The target is a TOBE domain-containing protein from Actinomycetota: MDEPLSNLDAKLRVQTRAQIASLTRRLGVTTVYVTHDQVEAMTMGDRVAVLADGRLQQVDTPANLYDRPANLFVAGFMGSPAMNLVGVPVEGTSLRLGDVELSLTAQQREQVTGETVTVGIRPEDLQVTEAQGLEVTVDLVEELGADAYVHGRAVLAAGEKTVVARVAGRSTIRRGDTVRVAPDAARLHLFDTDSGSRLAEDARRAA
The starting binder is a nanobody of 113 residues: DVQLQASGGGSVQAGGSLRLSCVASQNIYIAYPVGWYRQVPGSQRERVALIVGLVEFYAGSVEGRFTISRDNAKNSIYLQMNNLKPEDSAVYYCRAHIERDYWGQGTQVTVSS

Predicted starting complex, target first:
Amino acid sequence: MDEPLSNLDAKLRVQTRAQIASLTRRLGVTTVYVTHDQVEAMTMGDRVAVLADGRLQQVDTPANLYDRPANLFVAGFMGSPAMNLVGVPVEGTSLRLGDVELSLTAQQREQVTGETVTVGIRPEDLQVTEAQGLEVTVDLVEELGADAYVHGRAVLAAGEKTVVARVAGRSTIRRGDTVRVAPDAARLHLFDTDSGSRLAEDARRAA
Amino acid sequence: DVQLQASGGGSVQAGGSLRLSCVASQNIYIAYPVGWYRQVPGSQRERVALIVGLVEFYAGSVEGRFTISRDNAKNSIYLQMNNLKPEDSAVYYCRAHIERDYWGQGTQVTVSS
């Protein structure tokens, strides 16, 4: 029943509800604000187009939309709970998330149009730790059986931010606790805050 | 070409509030960064607040005091500024980044002590 999605053009503009509904049916995807589930798109075909207000944001497999979102919009849209997106200042090629130091490649630094990078960390990639990390005051523990989501507040240089971390279900973590969480450095996402675009990773061969 | 019209500035005593509005000539699209920047004469513009989809970003100096919001039906973005301080005095510009930057003409905010 699904139709191929491969030819959707980035210049395509869809400005009516009827046109949006037609594209949603053809692509098996949801528009940015609509009720369609990303899980449904994965079962209906191997590629998904993410559109916002009729403008194409990314076309990719559901796995790549999740693992390599092209911009802040797709990053915030794909996944439940949403990716943690935290703006941090850049000093040279260095940036600091709490007491965790991270770095940009020279190529990535050139793509930053201001003084801020947004670091994205999915809840499953933010681990509870006894070592260095973000100190989080727990506001809510959402139990789901095998897993749970810890919702809390972390104090960062840019102010207090809500973060979500996935932990094993039936943990002893409770509302009011203070826990420390650390990002998996290999699973970070980096975006230019001012343009919203993903920072390109090392370009090993340019020509 | 997108035209942005900023308004709502004015003079207010420290501790007061203002609400800035920015109306676009056409859809400003939820997936693109839109927000507010400010500039004091002789300085570069600095980001005050930005929104992309449901994600909001604030400068540390305004966190907890300012709130960005959007009304897509009106092609508008807003900045609610509470507990204003003299250092918040600046020209405030709205910006939309839709493949390139579009800027409003600015609206002056003056906070007296």

Residue numbers run sequentially along each chain as shown, so the nanobody numbers do not follow an antibody scheme. Structures and effects on binding alike are a prediction model's reasonable guesses, presumably; nothing here is measured.

The modelled site on the target has two characters. One side is largely nonpolar, with Leu72 and Phe73 on a helix and Leu85 and Thr118 on strands. The other is polar and charged: Asp53, Arg55, Thr116 and Lys161, plus the loop of Thr193, Asp194 and Ser195. The nanobody meets the nonpolar side mainly with CDR2, where Val52 packs against Leu72 and Phe73, Val55 against Leu85, and Phe57 against Leu72 and Thr118. In CDR1, Tyr29 rests on Asp53 and Arg55, the backbone of Ile30 hydrogen-bonds to Asp53, Ala31 sits against Gln57 and Phe73, and Tyr32 hydrogen-bonds to Arg55. Around the loop, the framework residue Arg47 forms a salt bridge with Asp194, which also takes hydrogen bonds from the side chains of Tyr37 and, through its backbone, Arg95 in CDR3. Two more salt bridges, Glu99 to Arg55 and Glu63 to Lys161, complete the starting interface.

The first mutant carries F57L, at the end of CDR2, and is predicted to be beneficial relative to the start. Phe57 packs on the target's Leu72 and Thr118; Leu57 keeps Thr118 but trades Leu72 for Leu85, while Ile30 gains contact with Phe73. A smaller, still hydrophobic side chain probably suits this nonpolar patch better. F57L is carried forward as the reference.

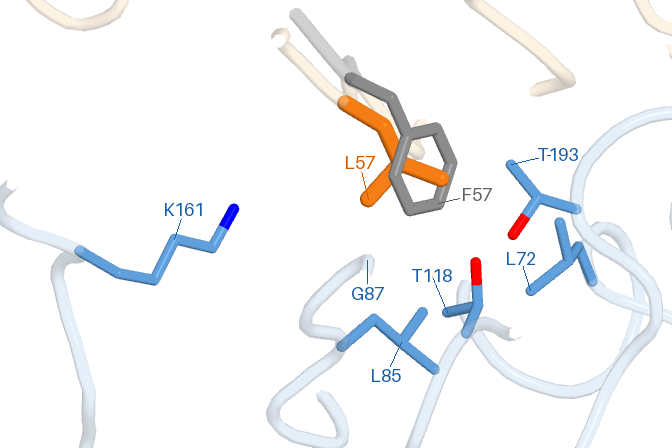
Close-up of F57L, with the old side chain in gray, the new one in orange and target residues including Leu72, Leu85 and Thr118 in blue. Dashes in these pictures mark polar contacts in a single prediction; some don't hold up in repeat predictions, and the text doesn't count them.

The same position changes again in L57G, which is strongly disfavored by the calculation. In the reference, Leu57 packs on the target's Leu85 and Thr118. With glycine, the model no longer settles on a reliable placement of the nanobody. Glycine has no side chain to offer these residues, which likely accounts for the loss. The reference stays.

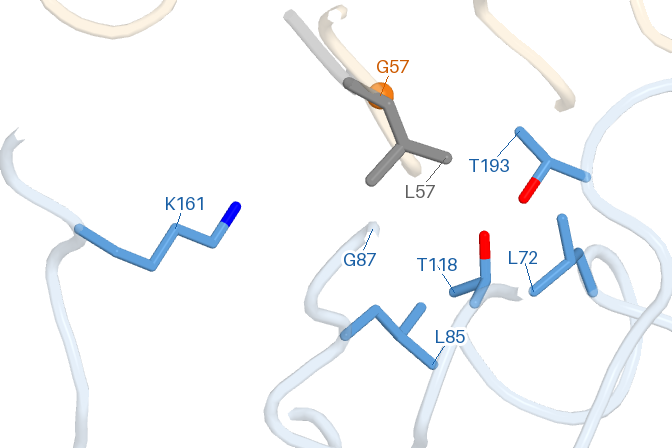
Close-up of L57G, with target residues including Leu85, Thr118 and Lys161.

In CDR1, the edit A31Q is predicted to be deleterious. Ala31 packs on Gln57 and Phe73 of the target, and Gln31 keeps both while adding Ala52 and Arg55. More contact does not mean a better prediction here; perhaps the longer side chain is simply too bulky for a spot that alanine fits. The reference is unchanged.

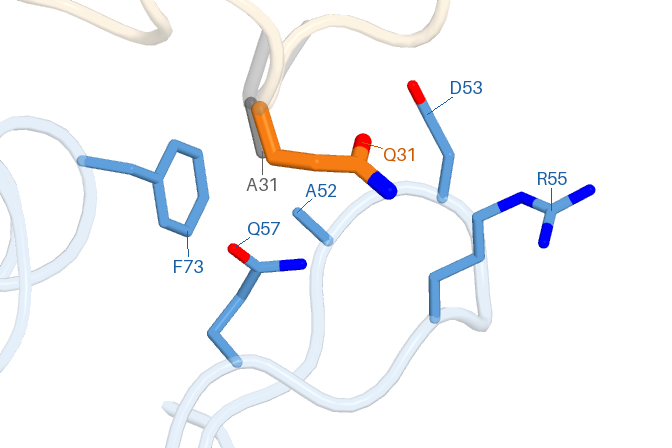
Close-up of A31Q, with target residues Ala52, Asp53, Arg55, Gln57 and Phe73.

The double mutant Y29F/E99I, in CDR1 and CDR3, is predicted to be strongly deleterious. In the reference Tyr29 packs on the target's Asp53 and Arg55, whereas Glu99 now only grazes Arg55. The modelled complex becomes too uncertain to read new contacts from. Both edits remove polar character near a charged pair, a plausible problem, but the two effects cannot be separated. Neither edit is kept.

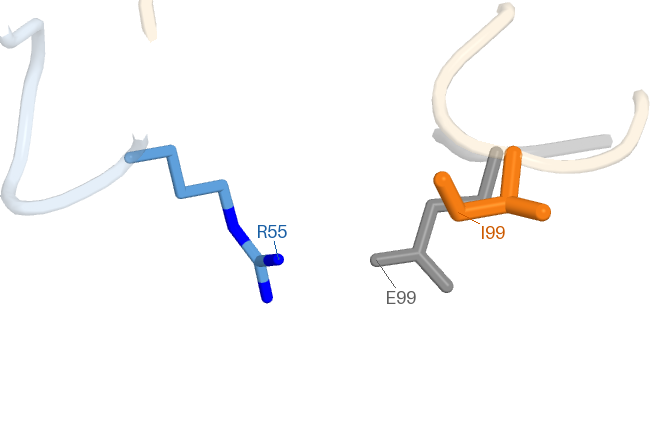
Close-up of E99I laid onto the earlier design's pose, with target residue Arg55.

P33K/L50F pairs a CDR1 edit with a CDR2 edit, and the calculation strongly disfavors it. Pro33 lies lightly against the target's Asp194, Ser195 and Gly196, and Leu50 lightly against Thr193. No dependable interface is predicted for the mutant. Both new side chains are larger than the old, so crowding near the loop is possible, though which edit matters more is unknown. The reference holds.

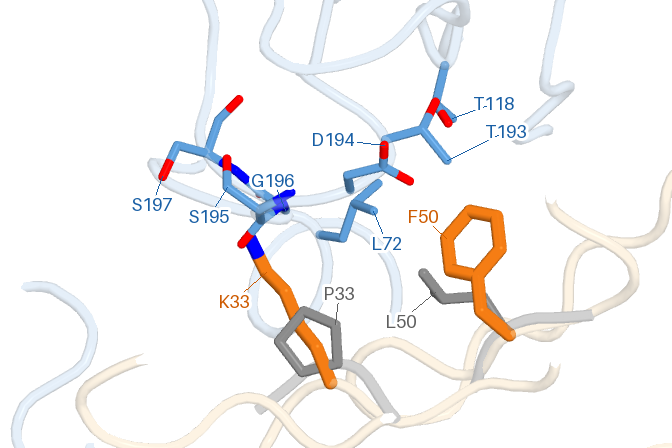
Close-up of P33K and L50F laid onto the earlier design's pose, with target residues including Thr193, Asp194 and Ser195.

Y29R/L57Y, in CDR1 and CDR2, is also predicted to be strongly deleterious. Tyr29 gives up its place on Asp53 and Arg55 of the target, and Leu57 its place on Leu85 and Thr118, with no trustworthy pose in return. An arginine at 29 would bring positive charge towards the target's own Arg55, which may contribute, but the pairing leaves the cause open. The reference remains as it was.

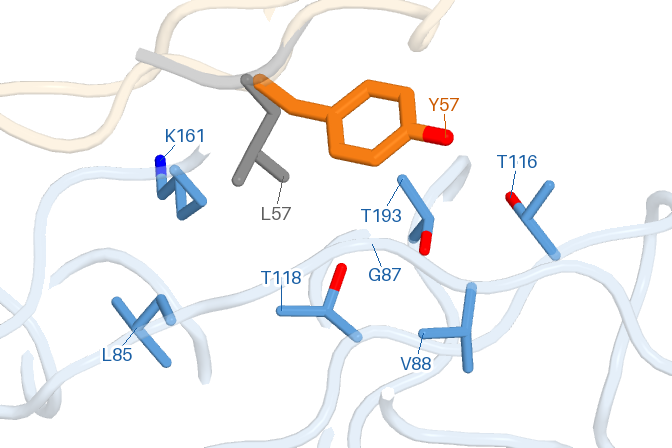
Close-up of L57Y laid onto the earlier design's pose, with target residues including Leu85, Thr118 and Lys161.

G53V, in CDR2, is strongly disfavored by the calculation. Gly53 makes only slight contact with the target's Phe73, yet with valine the model loses confidence in how the two proteins meet. The likeliest reason is size: glycine's lack of a side chain may be what lets the loop sit close to the target. The edit is dropped.

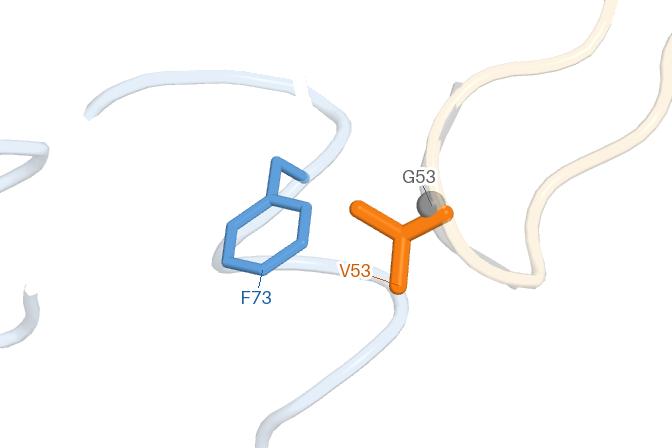
Close-up of G53V laid onto the earlier design's pose, with target residue Phe73.

With Y29W/V55E, in CDR1 and CDR2, the prediction is again strongly deleterious, but here the interface can still be read. Trp29 loses Arg55 of the target and only brushes Asp53. Glu55 still packs on Leu85, as Val55 does, and Leu57 loses Thr118. A charged side chain against a leucine is a poor match in general, although the tryptophan may be equally to blame. The reference is retained.

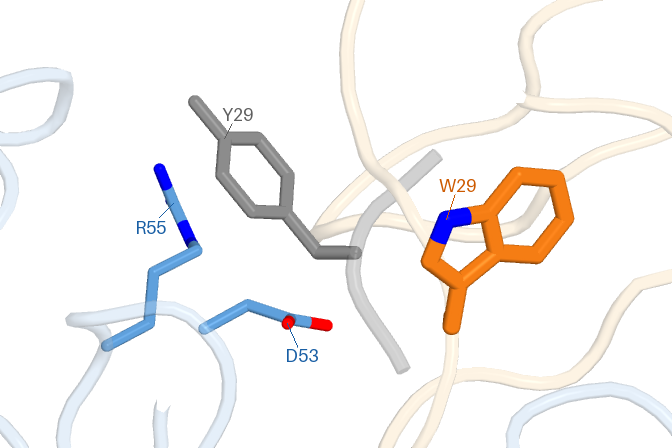
Close-up of Y29W, with target residues Asp53 and Arg55.

Y32I, in CDR1, is predicted to be deleterious. Tyr32 packs on the target's Arg55, and Ile32 makes no lasting contact with the target at all. Isoleucine has neither the aromatic ring nor the polar group of tyrosine, which probably makes it a weaker partner for arginine. Tyr32 stays in the reference.

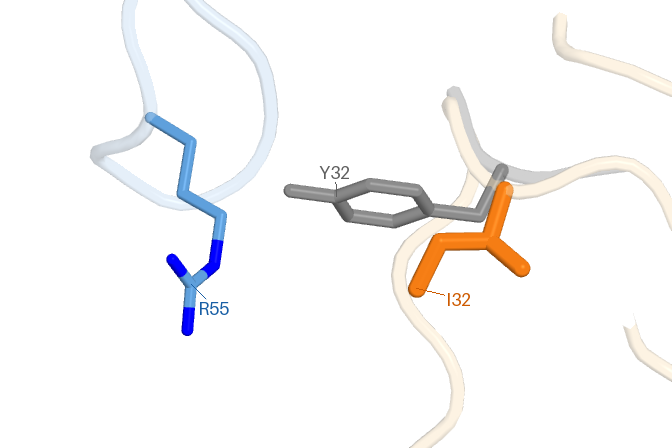
Close-up of Y32I, with target residue Arg55.

A31V/Y32H changes two neighbors in CDR1 and is disfavored by the calculation. Val31 keeps the contacts with the target's Gln57 and Phe73 and adds Ala52, while His32 does little more than skim Arg55, where Tyr32 packs. The smaller histidine may fill the space beside arginine less well, but the valine could also be at fault. The reference does not change.

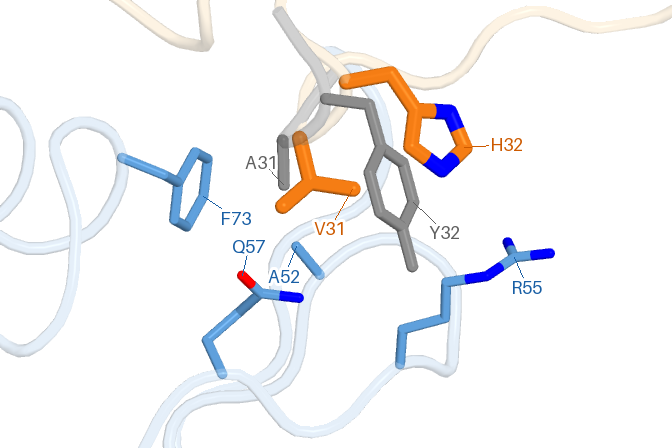
Close-up of A31V and Y32H, with target residues Ala52, Arg55, Gln57 and Phe73.

I30L/H97Y, in CDR1 and CDR3, is predicted to be beneficial. The backbone of residue 30 keeps its hydrogen bond to the target's Asp53, though Leu30 loses the packing of Ile30 on Phe73. His97 has no stable contact in the reference, and Tyr97 lightly meets Arg55. The nanobody also shifts: Tyr32 moves from Arg55 to Ser195, Pro33 gains Gly196, and Leu57 gives up Thr118. The closer fit around the loop may help, but the contacts do not show which edit is responsible. Both join F57L in the new reference.

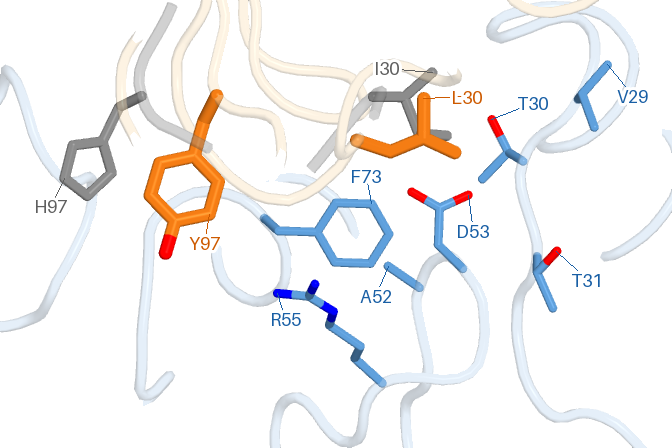
Close-up of I30L and H97Y, with target residues including Asp53, Arg55 and Phe73.

E99G, in CDR3, is predicted to be neutral. Glu99 barely reaches the target's Arg55, and Gly99 does not reach the target. Elsewhere Leu30 picks up Thr35 and Glu63 forms a salt bridge with Lys161. These gains may offset the small loss. With no clear improvement, the edit is not carried forward.

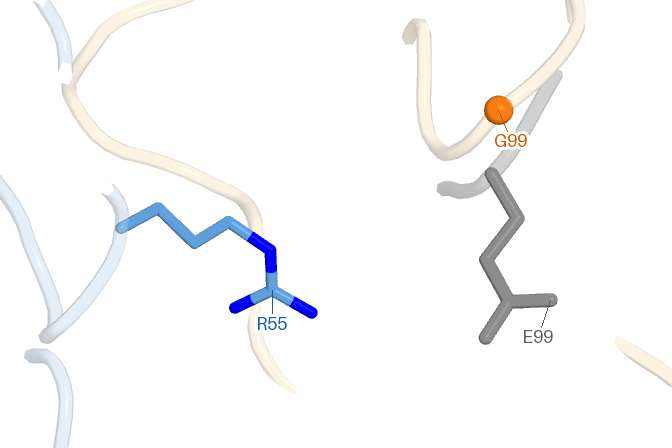
Close-up of E99G, with target residue Arg55.

I28P, near the start of CDR1, is predicted to be deleterious. Ile28 has a marginal contact with the target's Asp53, which Pro28 lacks. The larger change is in the pose: Tyr97 gains Ser195, while Tyr32 loses Ser195 and Pro33 loses Gly196. Proline restricts the backbone, so it may disturb how the rest of CDR1 is presented. Ile28 remains in the reference.

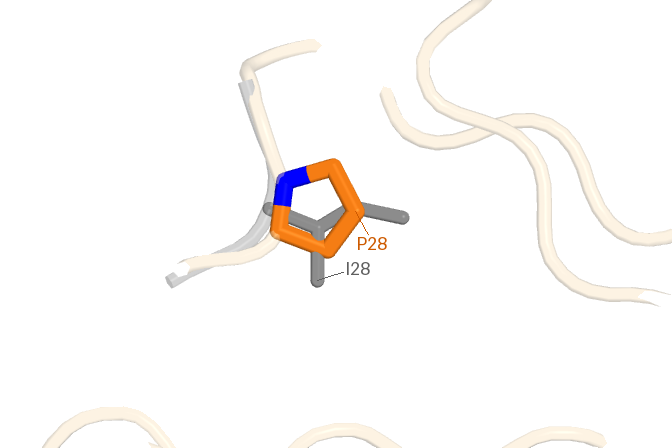
Close-up of I28P, where no target residue is close enough to be drawn.

P33L/L50R, in CDR1 and CDR2, is strongly disfavored by the calculation. Pro33 packs on the target's Asp194, Ser195 and Gly196, and Leu50 lies near Thr193 and Asp194. Arginine might be expected to welcome Asp194, but the prediction offers no firm pose in which to see such a pairing. The contacts do not explain the failure or divide it between the edits. The reference stands.

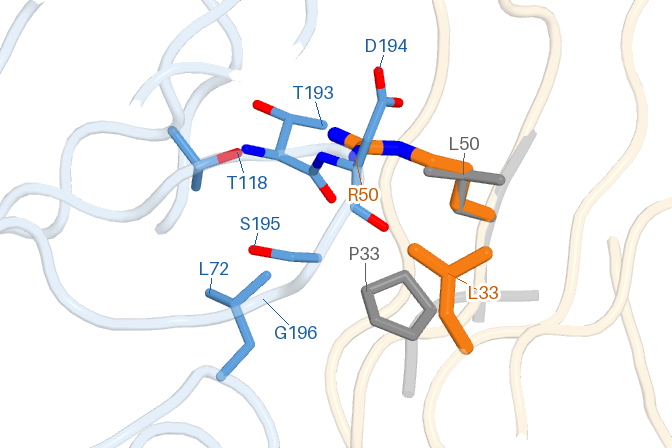
Close-up of P33L and L50R laid onto the earlier design's pose, with target residues including Thr193, Asp194 and Ser195.

G53D returns to the CDR2 glycine and is predicted to be strongly deleterious. Gly53 again only just touches the target's Phe73, and the aspartate mutant yields no convincing complex. Aspartate is charged and valine is not, yet both fare badly, so the added bulk they share is the simpler explanation. Glycine is kept.

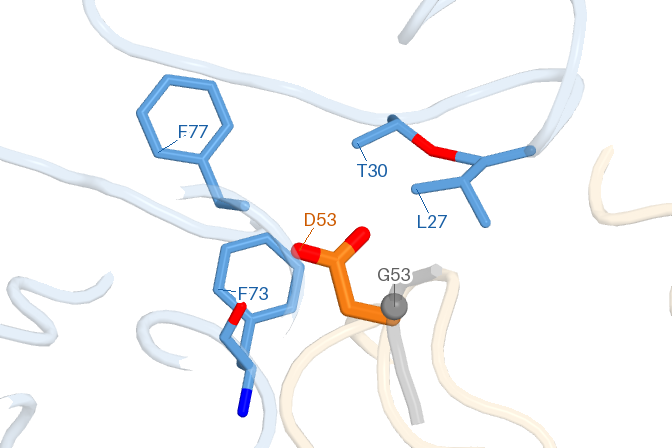
Close-up of G53D laid onto the earlier design's pose, with target residues including Phe73 and Phe77.

L30W/V52A, in CDR1 and CDR2, is predicted to be deleterious. Trp30 keeps the backbone hydrogen bond to the target's Asp53 and adds packing on Asp53 and Phe73. Ala52, however, loses Leu72 and has only a faint contact with Phe73, and Arg47 loses its hydrogen bond to Thr116. The smaller alanine plausibly leaves the nonpolar patch less well covered, but the tryptophan's share is unknown. The reference is unaltered.

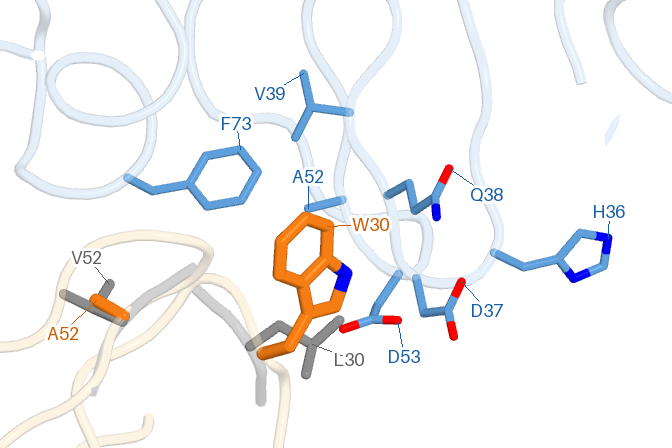
Close-up of L30W and V52A, with target residues including Ala52, Asp53 and Phe73.

V52I/L54N, both in CDR2, is disfavored by the calculation. Ile52 packs on the target's Leu72 and Phe73 just as Val52 does. Leu54 lightly touches Gly76 and Phe77, and Asn54 keeps only Gly76. Glu63 gains a salt bridge with Lys161, which evidently does not compensate. A polar asparagine may suit the edge near Phe77 less well, but the isoleucine is not cleared. Neither edit is adopted.

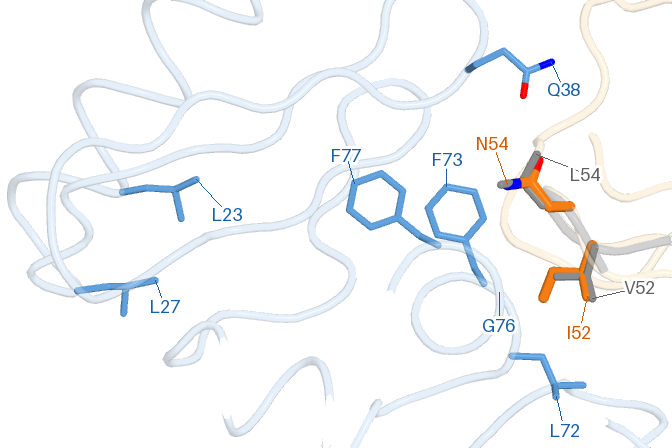
Close-up of V52I and L54N, with target residues including Leu72, Phe73, Gly76 and Phe77.

E99A, in CDR3, is predicted to be strongly deleterious. Glu99 has only a slight contact with the target's Arg55, and with alanine the predicted complex loses its definition. Losing the negative charge cannot be the whole reason, since glycine at the same position is neutral. The contacts do not explain the difference. Glu99 stays.

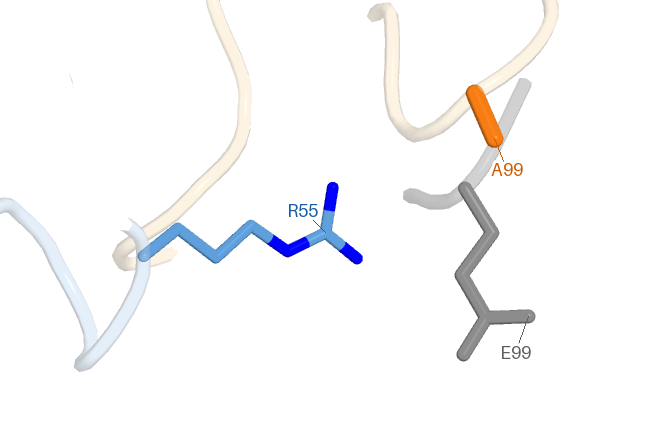
Close-up of E99A laid onto the earlier design's pose, with target residue Arg55.

The best design overall therefore carries F57L, I30L and H97Y, and is predicted to be far better than the start: DVQLQASGGGSVQAGGSLRLSCVASQNIYLAYPVGWYRQVPGSQRERVALIVGLVELYAGSVEGRFTISRDNAKNSIYLQMNNLKPEDSAVYYCRAYIERDYWGQGTQVTVSS

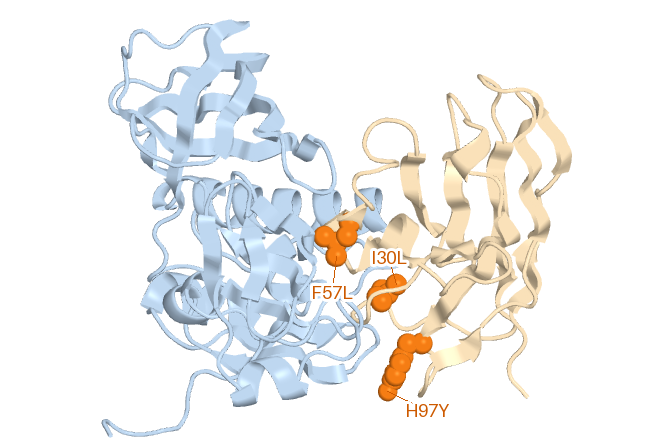
The whole final complex, with the target in pale blue, the binder in pale orange and the side chains that differ from the start as orange spheres.

What the predictions favor for this target is a compact nonpolar CDR2 beside a polar, well-anchored edge. In the final model, Val52 covers Leu72 and Phe73 and Val55 covers Leu85. Position 57 favors leucine over phenylalanine, and clearly over glycine. Position 53 favors glycine, as both larger side chains tried there fail. Glutamate at 55, alanine or isoleucine at 52 and asparagine at 54 look unpromising, but each was tried only alongside another edit.

In CDR1, the backbone of residue 30 holds Asp53, and Leu30 appears in the best design, though its benefit is not separated from that of Tyr97. Small Ala31 is preferred to glutamine, and Tyr32 to isoleucine. Tyr29 spans Asp53, Arg55 and Gln57; its replacements all do badly, but always in company. Proline at 28 is best avoided. Bulky or charged replacements at 33 and 50 are poor bets near the Asp194 loop, again with shared blame.

That loop is held by Arg47, Tyr37 and Arg95, all meeting Asp194. None of the three was varied, so their importance is inferred from their contacts: positive charge and hydrogen-bonding groups suit an aspartate. Position 99 offers no simple rule, since glycine is tolerated and alanine is not. Finally, added contacts are a weak guide by themselves, as A31Q shows; the predictions reward side chains that fit without disturbing the rest of the interface.